# A nanobody against the loop and helix of a KaiB domain-containing protein

A histidine in a loop of the target, a bacterial KaiB domain-containing protein, is the most distinctive residue of this site, with several side chains of the starting nanobody gathered around it. Beside it lie a strand and a helix that mixes hydrophobic and charged residues. All structures and effects described here are computed predictions rather than measurements.

Target sequence: MENVESYEPVQALASNDHWEFKLYVAGHTDRSIKAFENLKKVCEEYLREQYNIEVIDLLENPQIAKQDQIIALPTLVRKLPTPFKKIIGDLSNKEKILVGLEIHKVYTNQGGDQL

Starting nanobody: EVQLVESGGGVVQPGGSLRLSCAASGFTLSVYAMYWYRQAAGIERELIASIIGDRNTKYVDSVKGRFTISRDNSENTMYLQMNSLRAEDTGLYYCARPIDTDDDDGDDESKREYYWGQGTLVTVSS

The predicted pose of the binder on its target:
């Protein structure tokens, strides 16, 4: 039984080896800068070159807040892998980031990560 | 050890252009917010430009539209392209990076420390 599903979920998840984040900020405030630095450090440590971070400044594009349903800042949204995950705040708690975005070592230790 | 080395300053006529460089060593430049400051003789340093990530940039009004901050992550170097220079742009130009703190308060003592370079002088003759 495990021979049928274990291999295909890994290959299906290979399209999810790339992580896409949008970080919504209100200018270059201290909280926004902290959020970016905290996210980038986690991505460099755990996702190395397998990620992209787009910074979206809602002071310059306020209509995006309504479109994307952003109600507090800074806000991080993981777009890939699906489903979307959202974290509000300056991202100062590394463990909350890893758990909330599902990038904890559990995902790297899945038997299907065959590099 | 963290180091920042500015270069590219010089003497230029009004309306001219210069490109400043900030070579970083001891850290990965793309992880941090990075800043350009300038200081005219006898006054405090003024923040003029900042960059978060690859393309999220901010400028003080007096340089907006004339100056462009950018970075080259493969060279670990930040740039400031300065166009349409004016006499009032004369000063010593510094790049800066915030010193990393571990506390969640990351805030506000307003005693926030920065790594600074030694500066590069820009003189716009009037």

Numbering is sequential along each chain and follows no antibody scheme. The binder's CDR2 meets the histidine, His28, while CDR1 and CDR3 face the target helix from Asp30 to Lys41. Each mutant is compared with the parent sequence, the best design up to that point, and a mutation is carried forward only where stated.

## The start of the helix and the histidine loop

The Tyr35Phe mutant is predicted to be a better binder than the parent sequence. Binder Tyr35 only grazes target Ile33, whereas phenylalanine rests against it, although binder Ala33 loses its backbone hydrogen bond to target Glu37. Removing the hydroxyl probably suits the ring to its aliphatic neighbour. This mutant becomes the parent sequence.

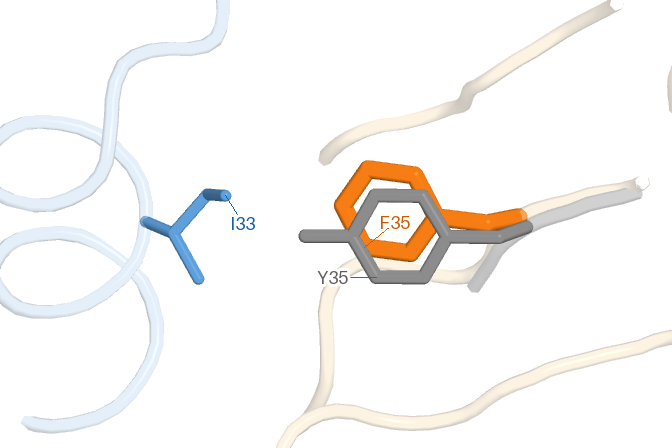
Tyr35Phe beside target Ile33, with the old side chain in gray, the new one in orange and the target in blue. These views use one predicted model apiece and draw its polar contacts as dashes; a bond that most other predictions lack is treated as absent in the text.

The Arg112Lys mutant is expected to engage the target less strongly than the parent sequence does. Binder Arg112, in CDR3, lies against target Asp30 and forms a salt bridge with it, while lysine scarcely reaches it. Since the charge is unchanged, arginine's length and broad guanidinium group seem to be what matters.

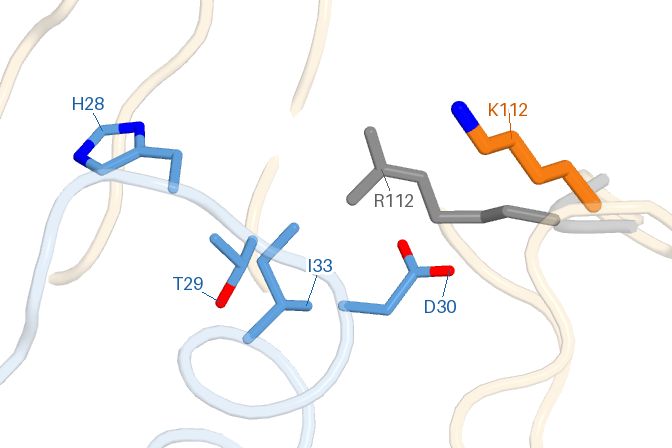
Arg112Lys with target His28, Thr29, Asp30 and Ile33.

Adding Ile52Met to the binder's CDR2 should, by prediction, make binding far weaker. Isoleucine nestles among target His28, Ile33, Phe36 and Val55, and methionine keeps these partners and adds Ser32. The contacts alone do not explain the decline, though a flexible chain may fill this space less well than a branched one.

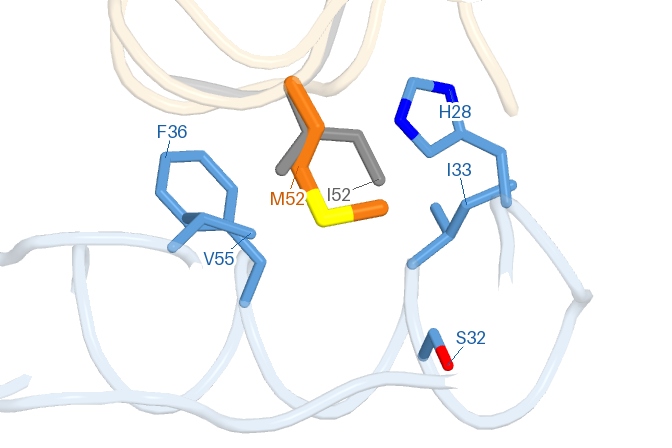
Ile52Met among target His28, Ser32, Ile33, Phe36 and Val55.

Introducing Phe35Leu brings a decline in predicted binding. The binder's phenylalanine leans on target Ile33, but leucine finds no lasting contact. Taken with the tyrosine result, this suggests that the position needs both the reach of a ring and a nonpolar tip.

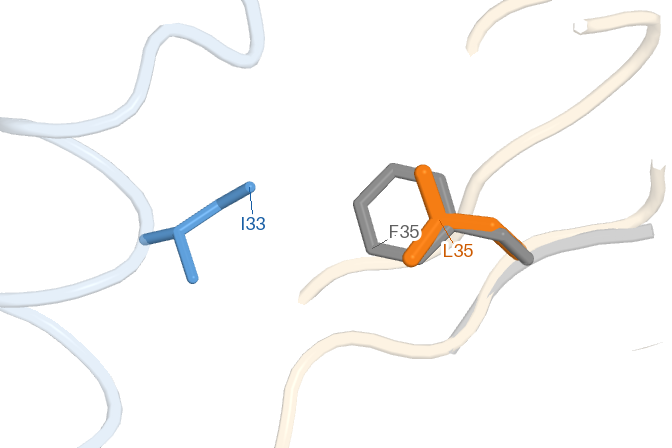
Phe35Leu beside target Ile33.

When Ala33Phe is modelled in CDR1, the complex is destabilized. The new ring keeps alanine's contact with target Ile33 and adds Phe36, and binder Val31 and Thr101 gain backbone hydrogen bonds to target Lys40 and Lys41, respectively. However, Val31 no longer packs against Lys41, and binder Tyr32 parts from target Glu37 and Lys41. The added bulk appears to unseat its neighbours.

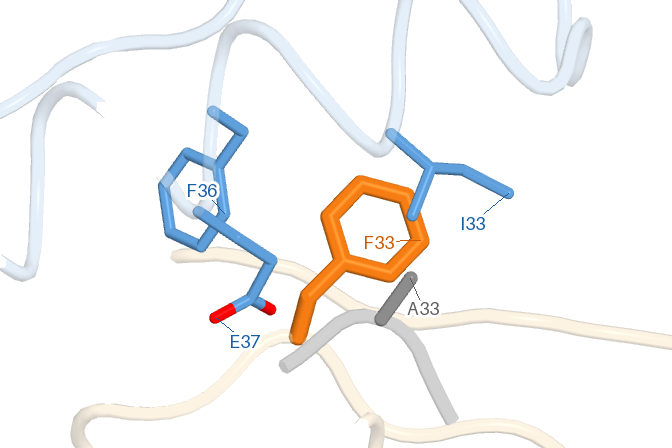
Ala33Phe with target Ile33, Phe36 and Glu37.

## The strand beside the histidine

The Asn56Thr mutant is computed to be a worse binder than the parent sequence. Binder Asn56, in CDR2, hydrogen-bonds to target His28 through side chain and backbone, touches target Val55 and bonds to its backbone. Threonine retains only the Val55 interactions, and binder Lys58 loses its salt bridges to target Asp57 and Glu60. The shorter, branched residue apparently cannot support this polar network.

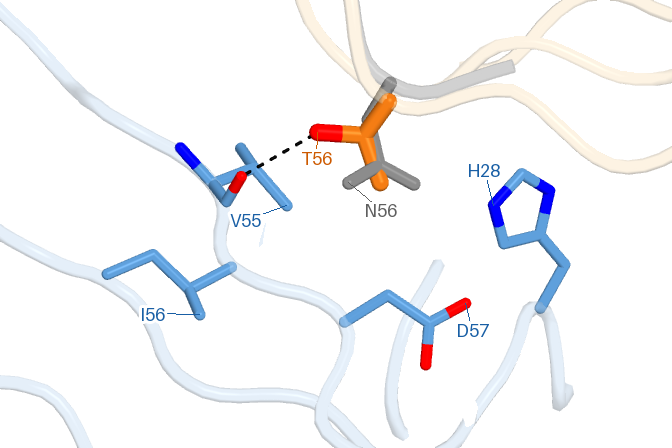
Asn56Thr with target His28, Val55, Ile56 and Asp57.

The Gly53Leu mutant is predicted to hold the target less strongly than the parent sequence does. This CDR2 glycine merely brushes target Phe36, whereas leucine presses against target Phe36, Ile53 and Val55. The added contacts do not account for the result, and the loop may need glycine's small size or backbone freedom.

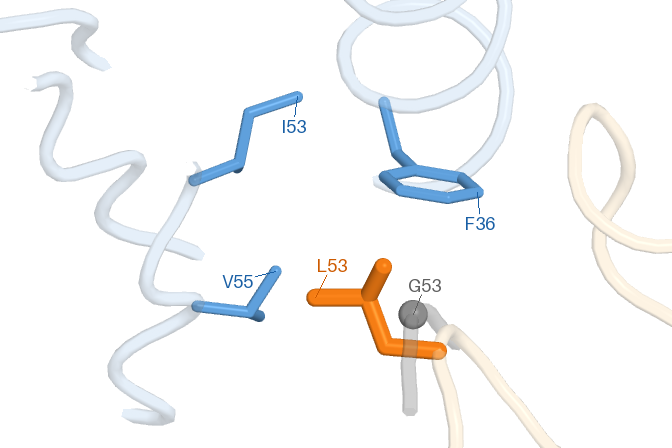
Gly53Leu with target Phe36, Ile53 and Val55.

## The charged face of the helix and the strand edge

Adding Asp107Tyr to CDR3 is expected to weaken binding. The aspartate has no steady partner in the parent sequence, while tyrosine lies against target Arg31. That contact leaves the decline unexplained, but removing a negative charge near target Arg31 and Lys34 could be costly.

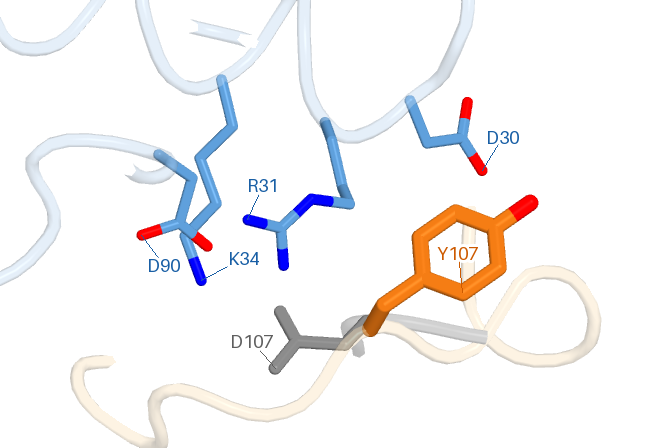
Asp107Tyr with target Asp30, Arg31, Lys34 and Asp90.

Introducing Val31Trp in CDR1 yields essentially no shift in predicted binding. Valine already contacts target Lys40 and Lys41, and tryptophan extends the contact to Glu44. These flexible, charged side chains probably offer a large ring little useful burial, and the parent sequence keeps valine.

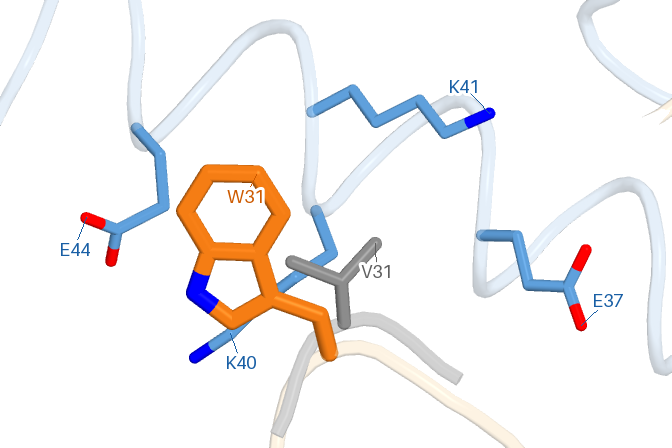
Val31Trp with target Glu37, Lys40, Lys41 and Glu44.

When Tyr32Gly is modelled, the complex is greatly destabilized. This CDR1 tyrosine lies across target Glu37 and Lys41, while glycine makes only glancing contact with target Phe36 and Glu37. The ring likely supplies an important surface for the aliphatic portions of those charged residues.

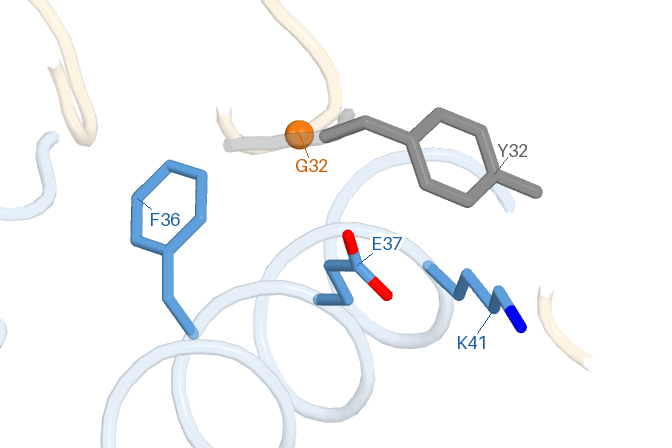
Tyr32Gly with target Phe36, Glu37 and Lys41.

At the strand edge, the Asn56Trp mutant is predicted to be a poorer binder than the parent sequence. Tryptophan spreads over target Val25, Gly27, His28, Val55 and Asp57, hydrogen-bonding to His28 and Asp57, and binder Ala33 regains its bond to target Glu37. Yet asparagine's backbone-mediated bonds with His28 and Val55 are gone. As with threonine, the loss of precise polar geometry may be responsible.

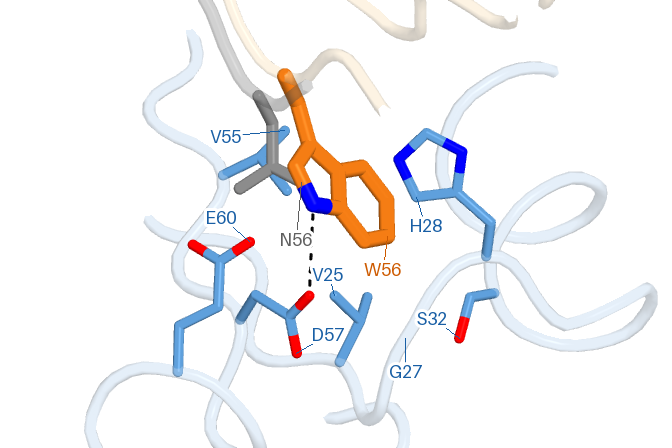
Asn56Trp with nearby target residues, including Val25, Gly27, His28, Val55 and Asp57.

The Tyr32Lys mutant is computed to engage the target less strongly than the parent sequence does. Lysine touches target Glu37 and forms a salt bridge with it, and the backbone bond from binder Ala33 to Glu37 returns. However, target Lys41 loses its packing with binder positions 31 and 32 and its salt bridge with binder Asp100, and binder Asn56 loses its backbone bond to target His28. A complementary charge seems an inadequate substitute for the ring.

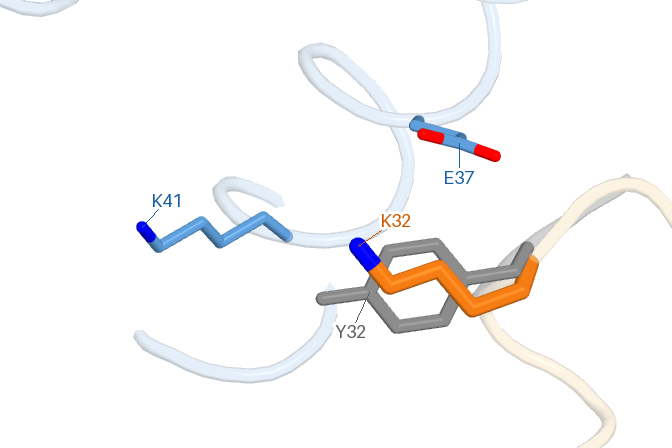
Tyr32Lys with target Glu37 and Lys41.

## The centre of the site and its margins

Adding Pro98Leu to CDR3 is predicted to make binding tighter. Proline only skims target Ile33 and Glu37, whereas leucine settles onto Ile33. Binder Ala33 recovers its backbone bond to Glu37, and binder Arg112 gains a hydrogen bond to the target's His28 backbone. Binder Asp100 sheds an unfavourable approach to Glu37 along with its salt bridge to target Lys41, and binder Asn56 loses its bond to the target's Val55 backbone. Better burial of Ile33 and a readjusted loop may both contribute, and the mutation joins Tyr35Phe in the parent sequence.

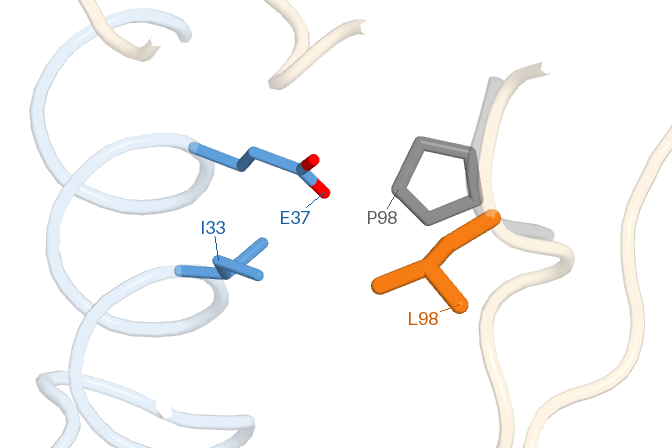
Pro98Leu with target Ile33 and Glu37.

Introducing Ser30Asp leaves predicted binding about the same. This CDR1 serine sits at the fringe of target Phe36 and Lys40, and aspartate forms a salt bridge with Lys40. The attraction may only repay the cost of taking water away from the charges.

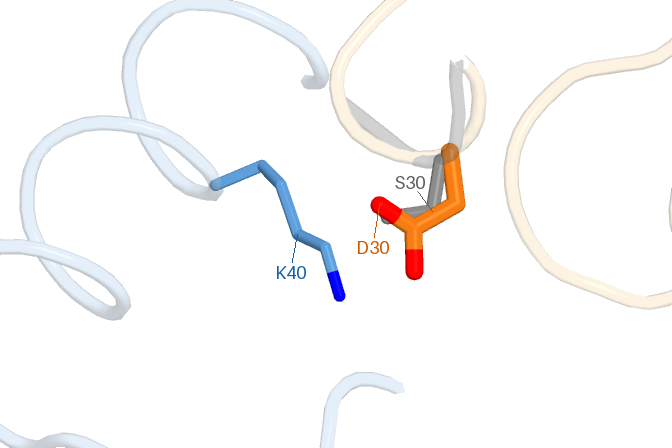
Ser30Asp beside target Lys40.

When Gly106Lys is modelled in CDR3, the complex is essentially unaffected. Glycine's faint contact with target Asp30 disappears and lysine finds no stable partner, although binder Asp104 gains a salt bridge to target Lys34. The position appears peripheral.

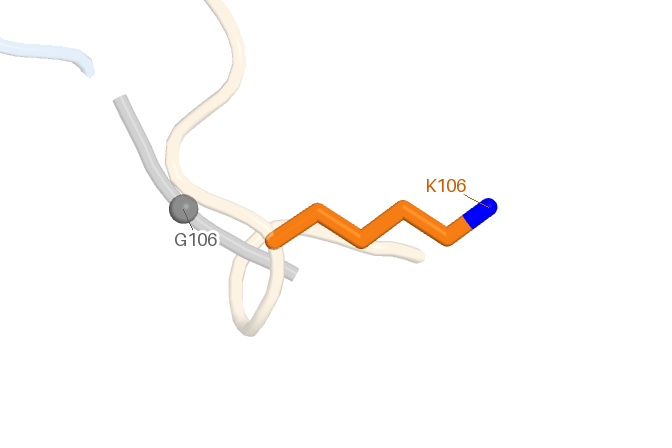
Gly106Lys, with no target residue close enough to be drawn.

The Ile51Gln mutant is expected to be about as good a binder as the parent sequence. Either residue at this CDR2 position makes only marginal contact with target His28, which probably explains why the change in polarity matters little.

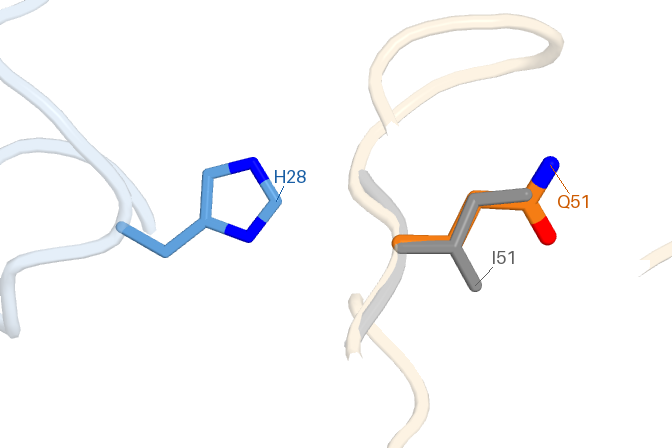
Ile51Gln beside target His28.

## The interface as a whole

The best design is Tyr35Phe/Pro98Leu. It is predicted to bind far better than the starting nanobody, with moderate confidence in the modelled interface.

Final sequence: EVQLVESGGGVVQPGGSLRLSCAASGFTLSVYAMFWYRQAAGIERELIASIIGDRNTKYVDSVKGRFTISRDNSENTMYLQMNSLRAEDTGLYYCARLIDTDDDDGDDESKREYYWGQGTLVTVSS

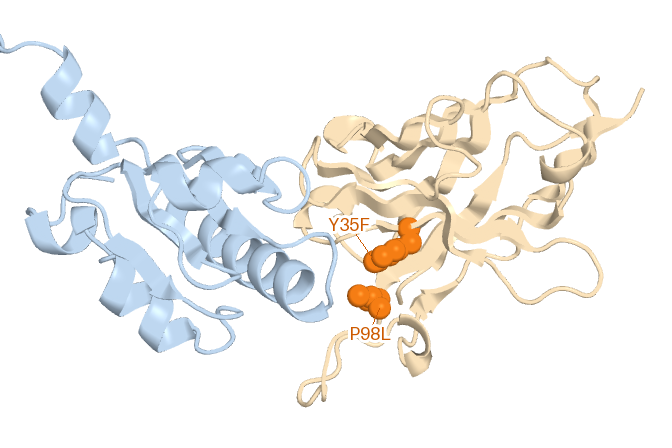
The whole final complex, with the target in pale blue, the binder in pale orange and the Tyr35Phe/Pro98Leu side chains as orange spheres.

The predictions favor a binder that surrounds target Ile33 with well-fitted nonpolar side chains: phenylalanine at 35, leucine at 98 and a small alanine at 33. Around target His28 and Val55, they favor the binder's branched Ile52 and hydrogen-bonding Asn56, with glycine at 53. Binder Ser50 and Lys58 also contact His28, though neither is mutated here. Along the helix, the preference is for the binder's aromatic Tyr32 across target Glu37 and Lys41, its long Arg112 against target Asp30, and aspartate over tyrosine at 107.

The mutations tried at binder positions 30, 31, 51 and 106 make little predicted difference, even when they add a salt bridge. The changes to avoid are extra bulk at 33, 53 or 56, methionine at 52, threonine at 56, lysine at 112, and loss of the ring at 32 or 35. On this target, the predictions favor side chains that fit and preserve the neighbouring interactions over those that simply touch more residues.